Mutations in a minibinder against Microcystis cobaltochelatase

The target is cobaltochelatase from Microcystis.

Target sequence: MACRFSRLLALAIKIISPTKGLNTSAQIFELMQFYPQGITVQELSERLNRPVSMLNLCLKSLVASKKVVAKKNHNQWVYTVDKKA

Starting binder sequence: SSDLKEFLKVARKVVLILKKKAGGDKDEFTSFFIIFLEQAEDTMPDIPLKQYDIIYKEGIKIFEAELAKINN

Modelled complex:
């Protein structure tokens, strides 16, 4: 029985604006202001109560748009606000 | 397991719906998919965070495969 996931099709149809109601990227930016040394995706997940996989996708998009910089520190990726943004 | 199989069947359809809405724009497609994931968590509140992570990893693979087919 696929009832658990059937509502996801209705959700996909209802999505109208790609930029409105997207809270996660704004929340990431707000948190980053408190971590000038950078923040890891694990720390973001703990603070925002969001799955790591979702946050990684958000971060990948933010890095690609040059709003966020990814930096490797001690075998760990940390993310900071891009100063040029 | 059966939950992952059922999710993947739905996710393939969802990704194609969102791709069509984006009209060939990679940034809009990505934004639609992020909004979908965000709202899907609210739609299925009885699923633990760890299980969402497993499900979303597989859904993201489907999304990225379709994203790669869009030429800039």
């Amino acid at each position: 029985m696929a009832c658990r996931f059937s509502r996801l099709l209705a959700l996909a149809i209802k999505i109208i604006s790609p930029t409105k109601g997207l809270n996660t990227s704004a929340q990431i930016f707000e948190l980053m202001q408190f971590y000038p040394q950078g923040i890891t995706v694990q720390e973001l997940s703990e603070r925002l109560n969001r799955p790591v996989s979702m946050l990684n996708l958000c971060l990948k998009s933010l890095v690609a748009s040059k709003k966020v910089v990814a930096k490797k520190n001690h075998n760990q990726w940390v993310y900071t606000v891009d100063k040029k943004a | 397991s059966s939950d992952l199989k059922e999710f993947l069947k739905v996710a393939r359809k969802v990704v194609l719906i969102l791709k069509k809405k984006a009209g060939g724009d990679k940034d809009e497609f990505t934004s639609f998919f992020i909004i979908f994931l965000e709202q899907a968590e609210d739609t299925m509140p009885d699923i633990p965070l760890k299980q969402y992570d497993i499900i979303y990893k597989e859904g993201i693979k489907i999304f990225e495969a379709e994203l790669a087919k869009i030429n800039n």

All structures and binding changes described here are computed predictions, not laboratory measurements.

1. What does I55M, in the binder's third helix, do to the starting design? It is predicted to improve binding. Isoleucine makes no consistent contact with the target, whereas methionine just reaches target F5. A longer, more flexible side chain may find that aromatic ring more easily, though so light a contact is a thin explanation. This variant becomes the parent, the best design so far, on which the next mutation is made.

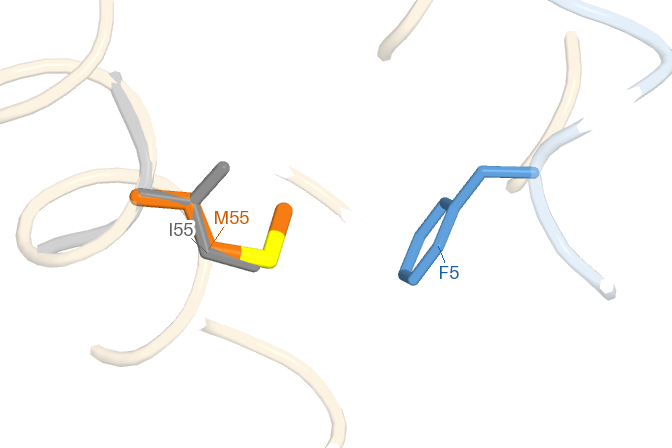
I55M beside target F5, with the old side chain in gray, the new one in orange and the target residue in blue. These views use one predicted model apiece and draw its polar contacts as dashes; a bond that most other predictions lack is treated as absent in the text.

2. How does I34V, in the second helix, compare with the parent? The mutation is predicted to impair binding. Binder I34 rests against L57 and C58 on a target helix, and the valine variant cannot be placed on the target with confidence. Valine is still branched and hydrophobic but one carbon smaller, so it may fall short of this patch. I34 stays.

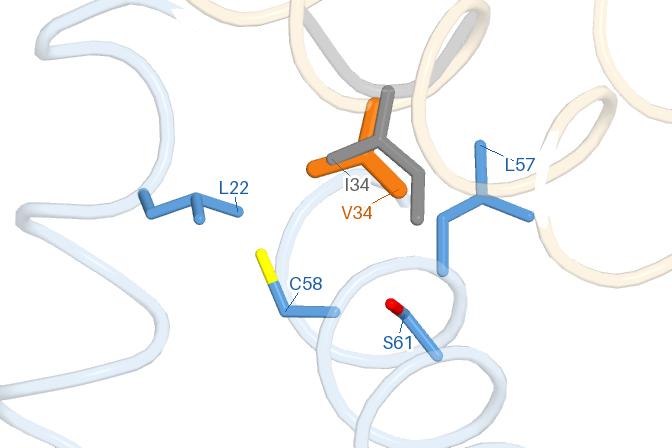
I34V with target L22, L57, C58 and S61.

3. What happens with F63Y in the third helix? Predicted binding is impaired, and the parent keeps F63. The phenylalanine ring lies against target L57, while the tyrosine variant has no reliable bound structure. Tyrosine adds only a hydroxyl, which may be costly to bury beside a leucine side chain that cannot hydrogen bond with it.

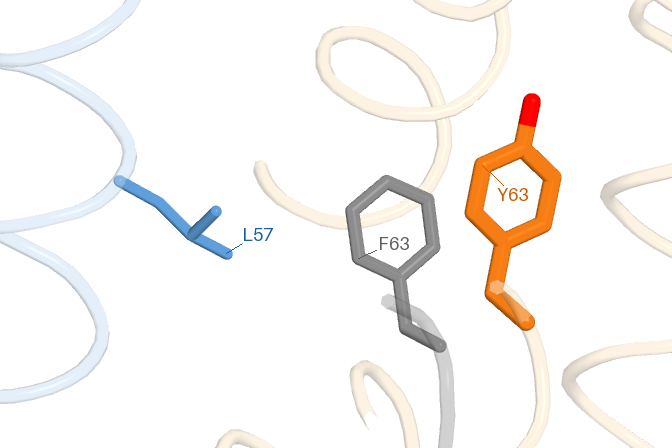
F63Y next to target L57.

4. What is the effect of E38L in the second helix? It is predicted to impair binding severely. Binder E38 hydrogen bonds to the backbone and side chain of T24, in a target loop, and also leans on target M54. Leucine could suit the methionine, but its side chain cannot form those bonds. Their loss is a plausible contributor, although the variant's placement is too uncertain to show new contacts. E38 is retained.

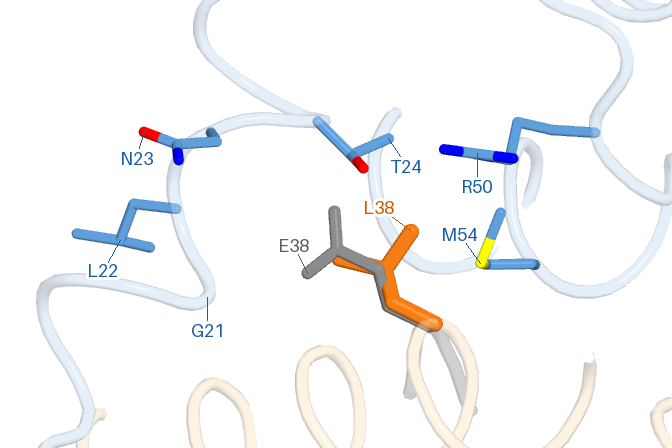
E38L among target G21, L22, N23, T24, R50 and M54.

5. How does the third helix respond to D53E? This mutation is expected to impair binding and is dropped. Binder D53 touches target P51 and hydrogen bonds to the backbone of target V52 and S53, as well as to the serine's side chain. Aspartate suits the start of a helix like this one, where backbone NH groups lack partners. The glutamate variant has no dependable bound model; its extra carbon may carry the same charge out of position.

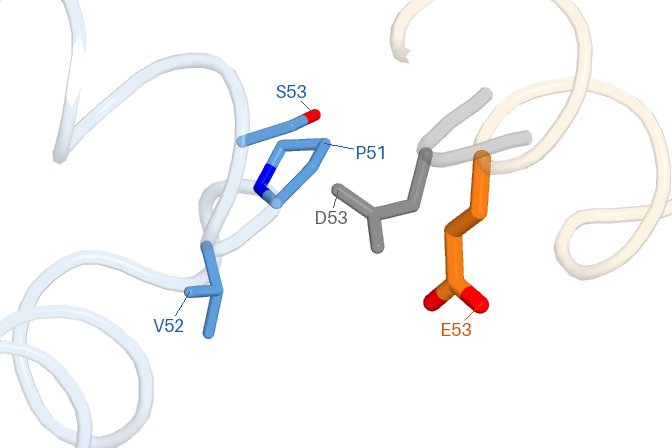
D53E with target P51, V52 and S53.

6. What about E64R, farther along the same helix? Reversing the charge is predicted to impair binding. Binder E64 forms a salt bridge with target K60, and with arginine the binder's position becomes uncertain. The likely cost is the loss of that attraction, perhaps compounded by repulsion between positive side chains. The parent is unchanged.

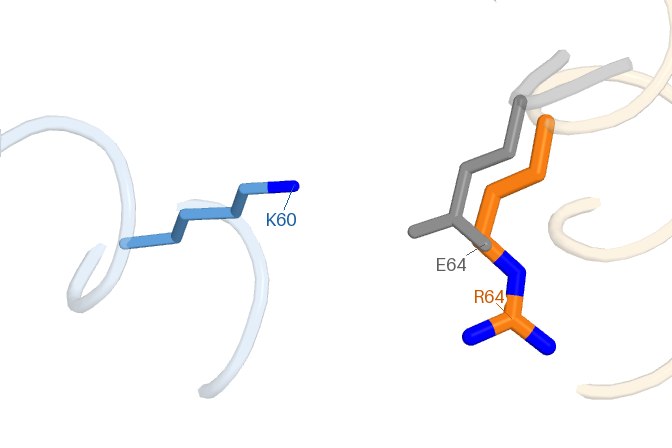
E64R beside target K60.

7. Where does F33R, in the second helix, leave the design? Predicted binding is greatly impaired, so F33 stays. Like binder I34 and F63, it contacts target L57. No trustworthy arrangement emerges for the arginine variant, but replacing an aromatic ring with a charged group that prefers water probably disrupts the hydrophobic cluster around that leucine.

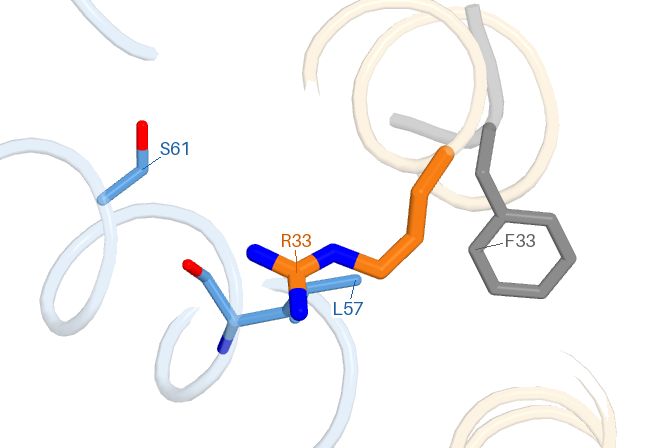
F33R, with the variant laid onto the parent's pose, near target L57 and S61.

8. What does D53S do in the third helix? It is predicted to impair binding and is set aside. The parent's aspartate bonds to target V52 and S53, while the serine variant's contacts cannot be read with confidence. Serine can hydrogen bond, but it is shorter and uncharged, which suggests that polarity alone is insufficient here.

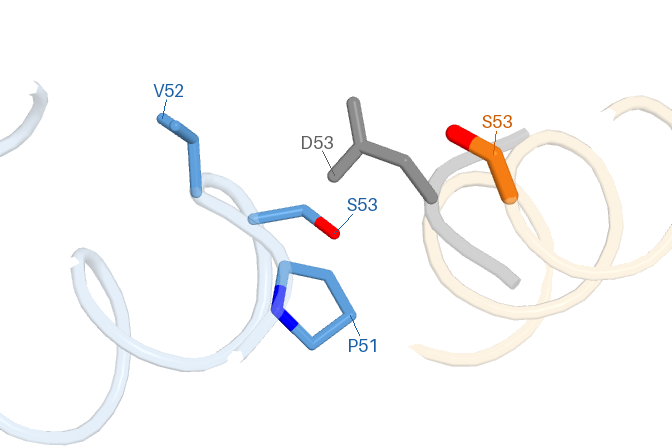
D53S with target P51, V52 and S53.

9. And how does D53L fare? Leucine, too, is predicted to impair binding, again without a well-defined complex. It roughly shares aspartate's branched shape, but its side chain has no oxygen to offer target V52 or S53. Taken together, the three replacements suggest that this site favors a carboxylate on a short side chain. D53 remains.

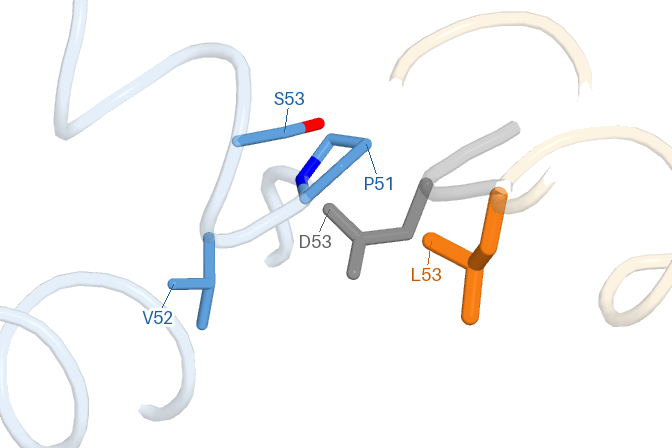
D53L with target P51, V52 and S53.

10. What comes of V14F in the first helix? Predicted binding is essentially unchanged. Valine contacts target L9 and A12, whereas phenylalanine keeps only A12. Binder K13 loses target L9, and binder I17 loses target A12 and I13. In exchange, binder V10 picks up target L8, and binder E41 settles against target L22 and R50. The bulkier ring seems to redistribute contacts for no net gain, and the parent keeps V14.

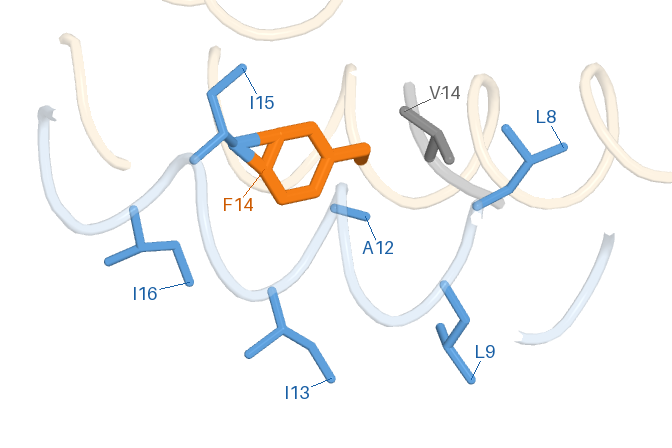
V14F facing target L8, L9, A12, I13, I15 and I16.

11. How does E38G, in the second helix, turn out? It is predicted to impair binding and is not carried forward. Glycine gives up the hydrogen bonds to target T24 and only grazes target R50 and M54. A new contact between binder F32 and target I16 evidently does not compensate. As with leucine, the missing polar bonds are a likely cause; leucine may fare worse still because it also puts nonpolar bulk beside the loop.

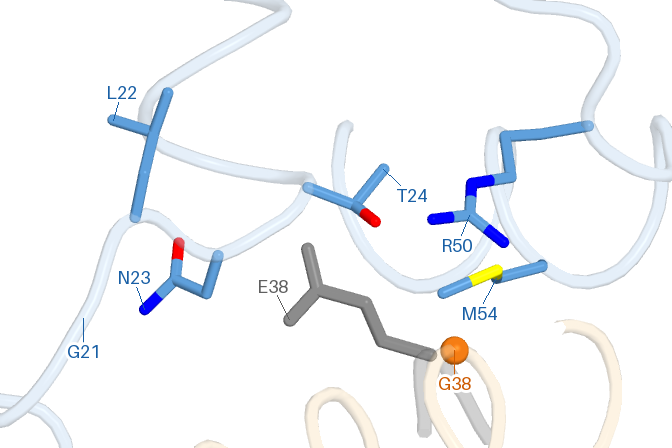
E38G among target G21, L22, N23, T24, R50 and M54.

12. What happens when F7W in the first helix is paired with Y56F in the third? Together they are predicted to improve binding greatly, and both enter the parent. Each keeps its partners: binder W7 lies against target F5 and L8, and binder F56 against target P51 and M54. Elsewhere, binder E38 gains contact with target L22 and binder E41 nestles against target R50, while binder M44 loses target L8. Tryptophan may cover its hydrophobic patch more fully, and phenylalanine may avoid burying a hydroxyl, but neither mutation is tested alone, so neither can take the credit.

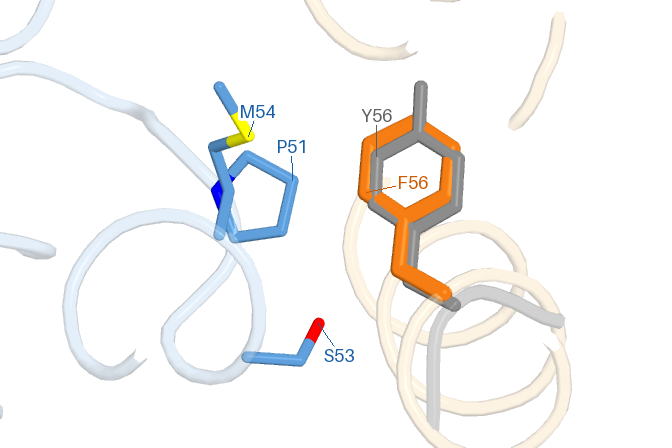
Y56F with target P51, S53 and M54.

13. What do F33V and E38N do together in the second helix? The pair is predicted to impair binding sharply, and neither is kept. In the parent, F33 meets target L57, while E38 hydrogen bonds to target N23 and T24 and touches target L22 and M54. How the variant would sit is unclear. Both replacements are shorter and may fail to reach those partners, and asparagine also lacks the charge, but their shares of the loss cannot be separated.

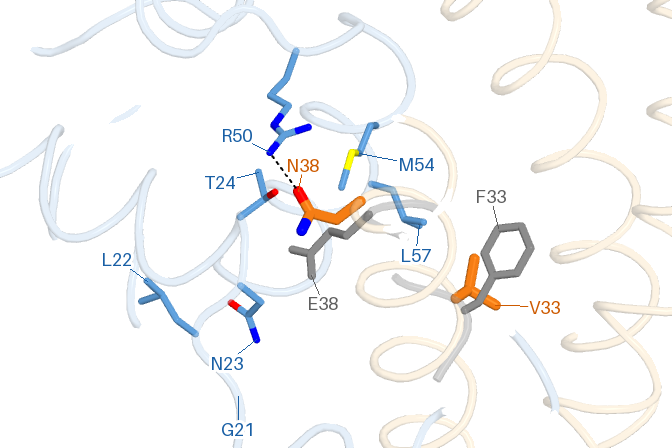
E38N and F33V with target residues including L22, N23, T24, M54 and L57.

14. What follows from E41Q, also in the second helix? The mutation is predicted to improve binding. Glutamate forms a salt bridge with target R50 and touches target P51. Glutamine stays against R50, hydrogen bonds to it, and adds a bond to the backbone of target N49, plausibly because an amide can donate hydrogen bonds as well as accept them. Binder D42 now makes a salt bridge with target R50, binder E38 trades target L22 for R50, and binder Q39 gains target L11, while binder D3 loses its salt bridge to target R4. The reworked polar network may explain the gain, and Q41 joins the parent.

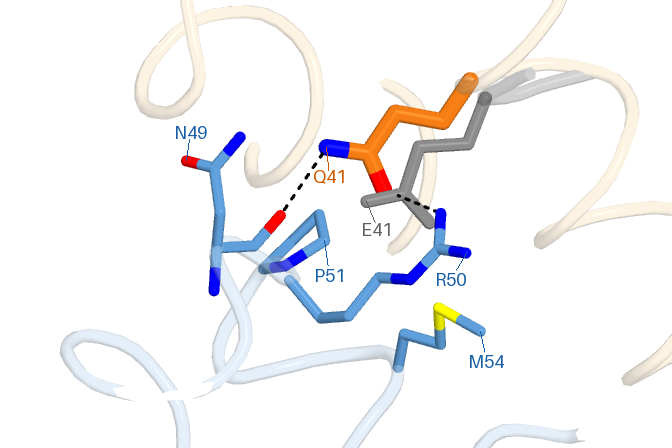
E41Q with target N49, R50, P51 and M54.

15. How do E6A and K13N, both in the first helix, affect the design? They leave predicted binding about where it was. Binder E6 contacts target C3 and F5, and alanine retains F5. Binder K13 lies along target L9, which asparagine only brushes. These contacts appear to contribute little, although opposing effects could cancel within the pair. The parent stays as it is.

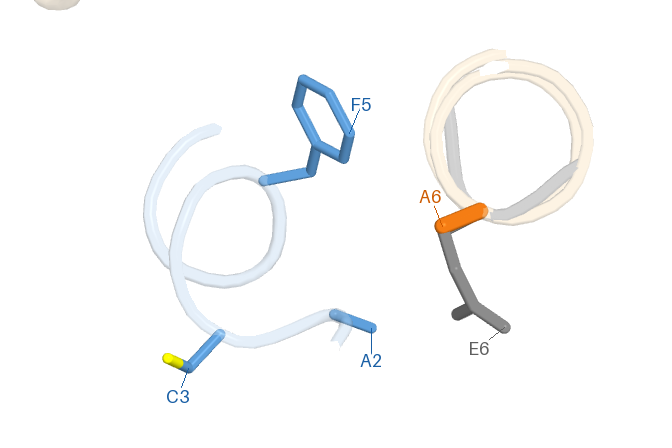
E6A near target A2, C3 and F5.

16. What is the result of combining I60Y and E64T in the third helix? They are predicted to impair binding substantially, and both are discarded. Binder I60 touches target S53 and L57; tyrosine keeps L57, loses S53 and hydrogen bonds to target K60. Threonine gives up the salt bridge from binder E64 to that lysine and finds no lasting contact. Losing the bridge fits the E64R result, but the larger tyrosine may also contribute to this steep drop.

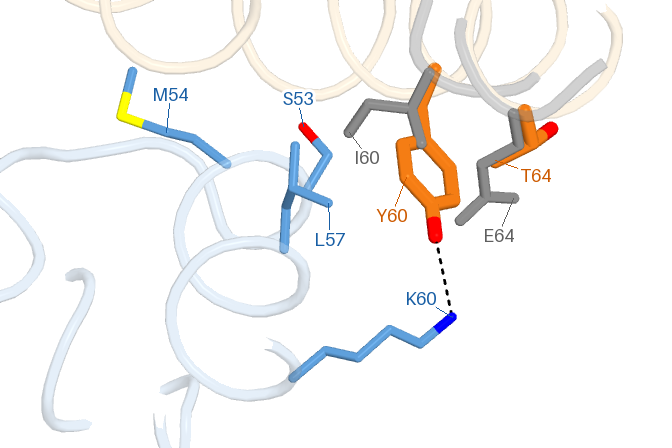
I60Y and E64T with target S53, M54, L57 and K60.

The best design overall is the variant from trial 14, carrying F7W, E41Q, I55M and Y56F. It is predicted to bind far better than the starting design, and its interface is modelled with confidence.

Final binder sequence: SSDLKEWLKVARKVVLILKKKAGGDKDEFTSFFIIFLEQAQDTMPDIPLKQYDIMFKEGIKIFEAELAKINN

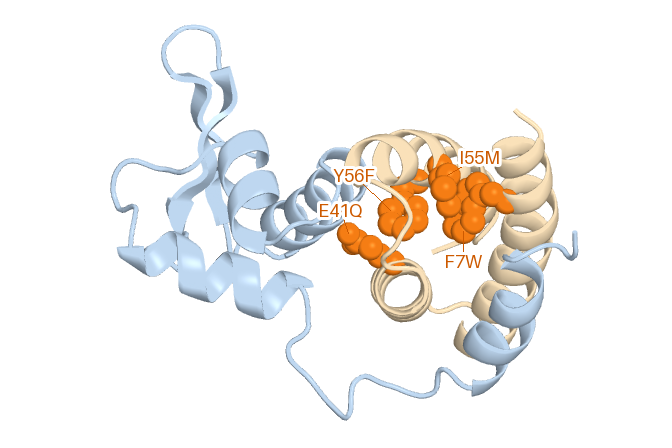
The whole final complex, with the target in pale blue, the binder in pale orange and the side chains that differ from the start as orange spheres.

Against this target, the predictions favor well-fitted hydrophobic side chains on several patches. Binder W7 covers target F5 and L8, with binder M55 also reaching F5, and binder F56 meets target P51 and M54; the support for W7 and F56 comes only as a pair. Around target L57, the preferred binder residues are phenylalanine at 33 and 63 and isoleucine at 34, with I60 alongside.

The favored polar contacts are just as specific: binder E38 for the target's T24 loop, D53 for the helix start at target V52 and S53, Q41 for target N49 and R50, and E64 opposite target K60. Binder positions 6, 13 and 14 appear more tolerant, though the mutations tried there bring no gain. The predictions argue against shrinking side chains or adding polarity around target L57, replacing the binder's acids at 38, 53 and 64, and treating glutamate as interchangeable with aspartate at 53.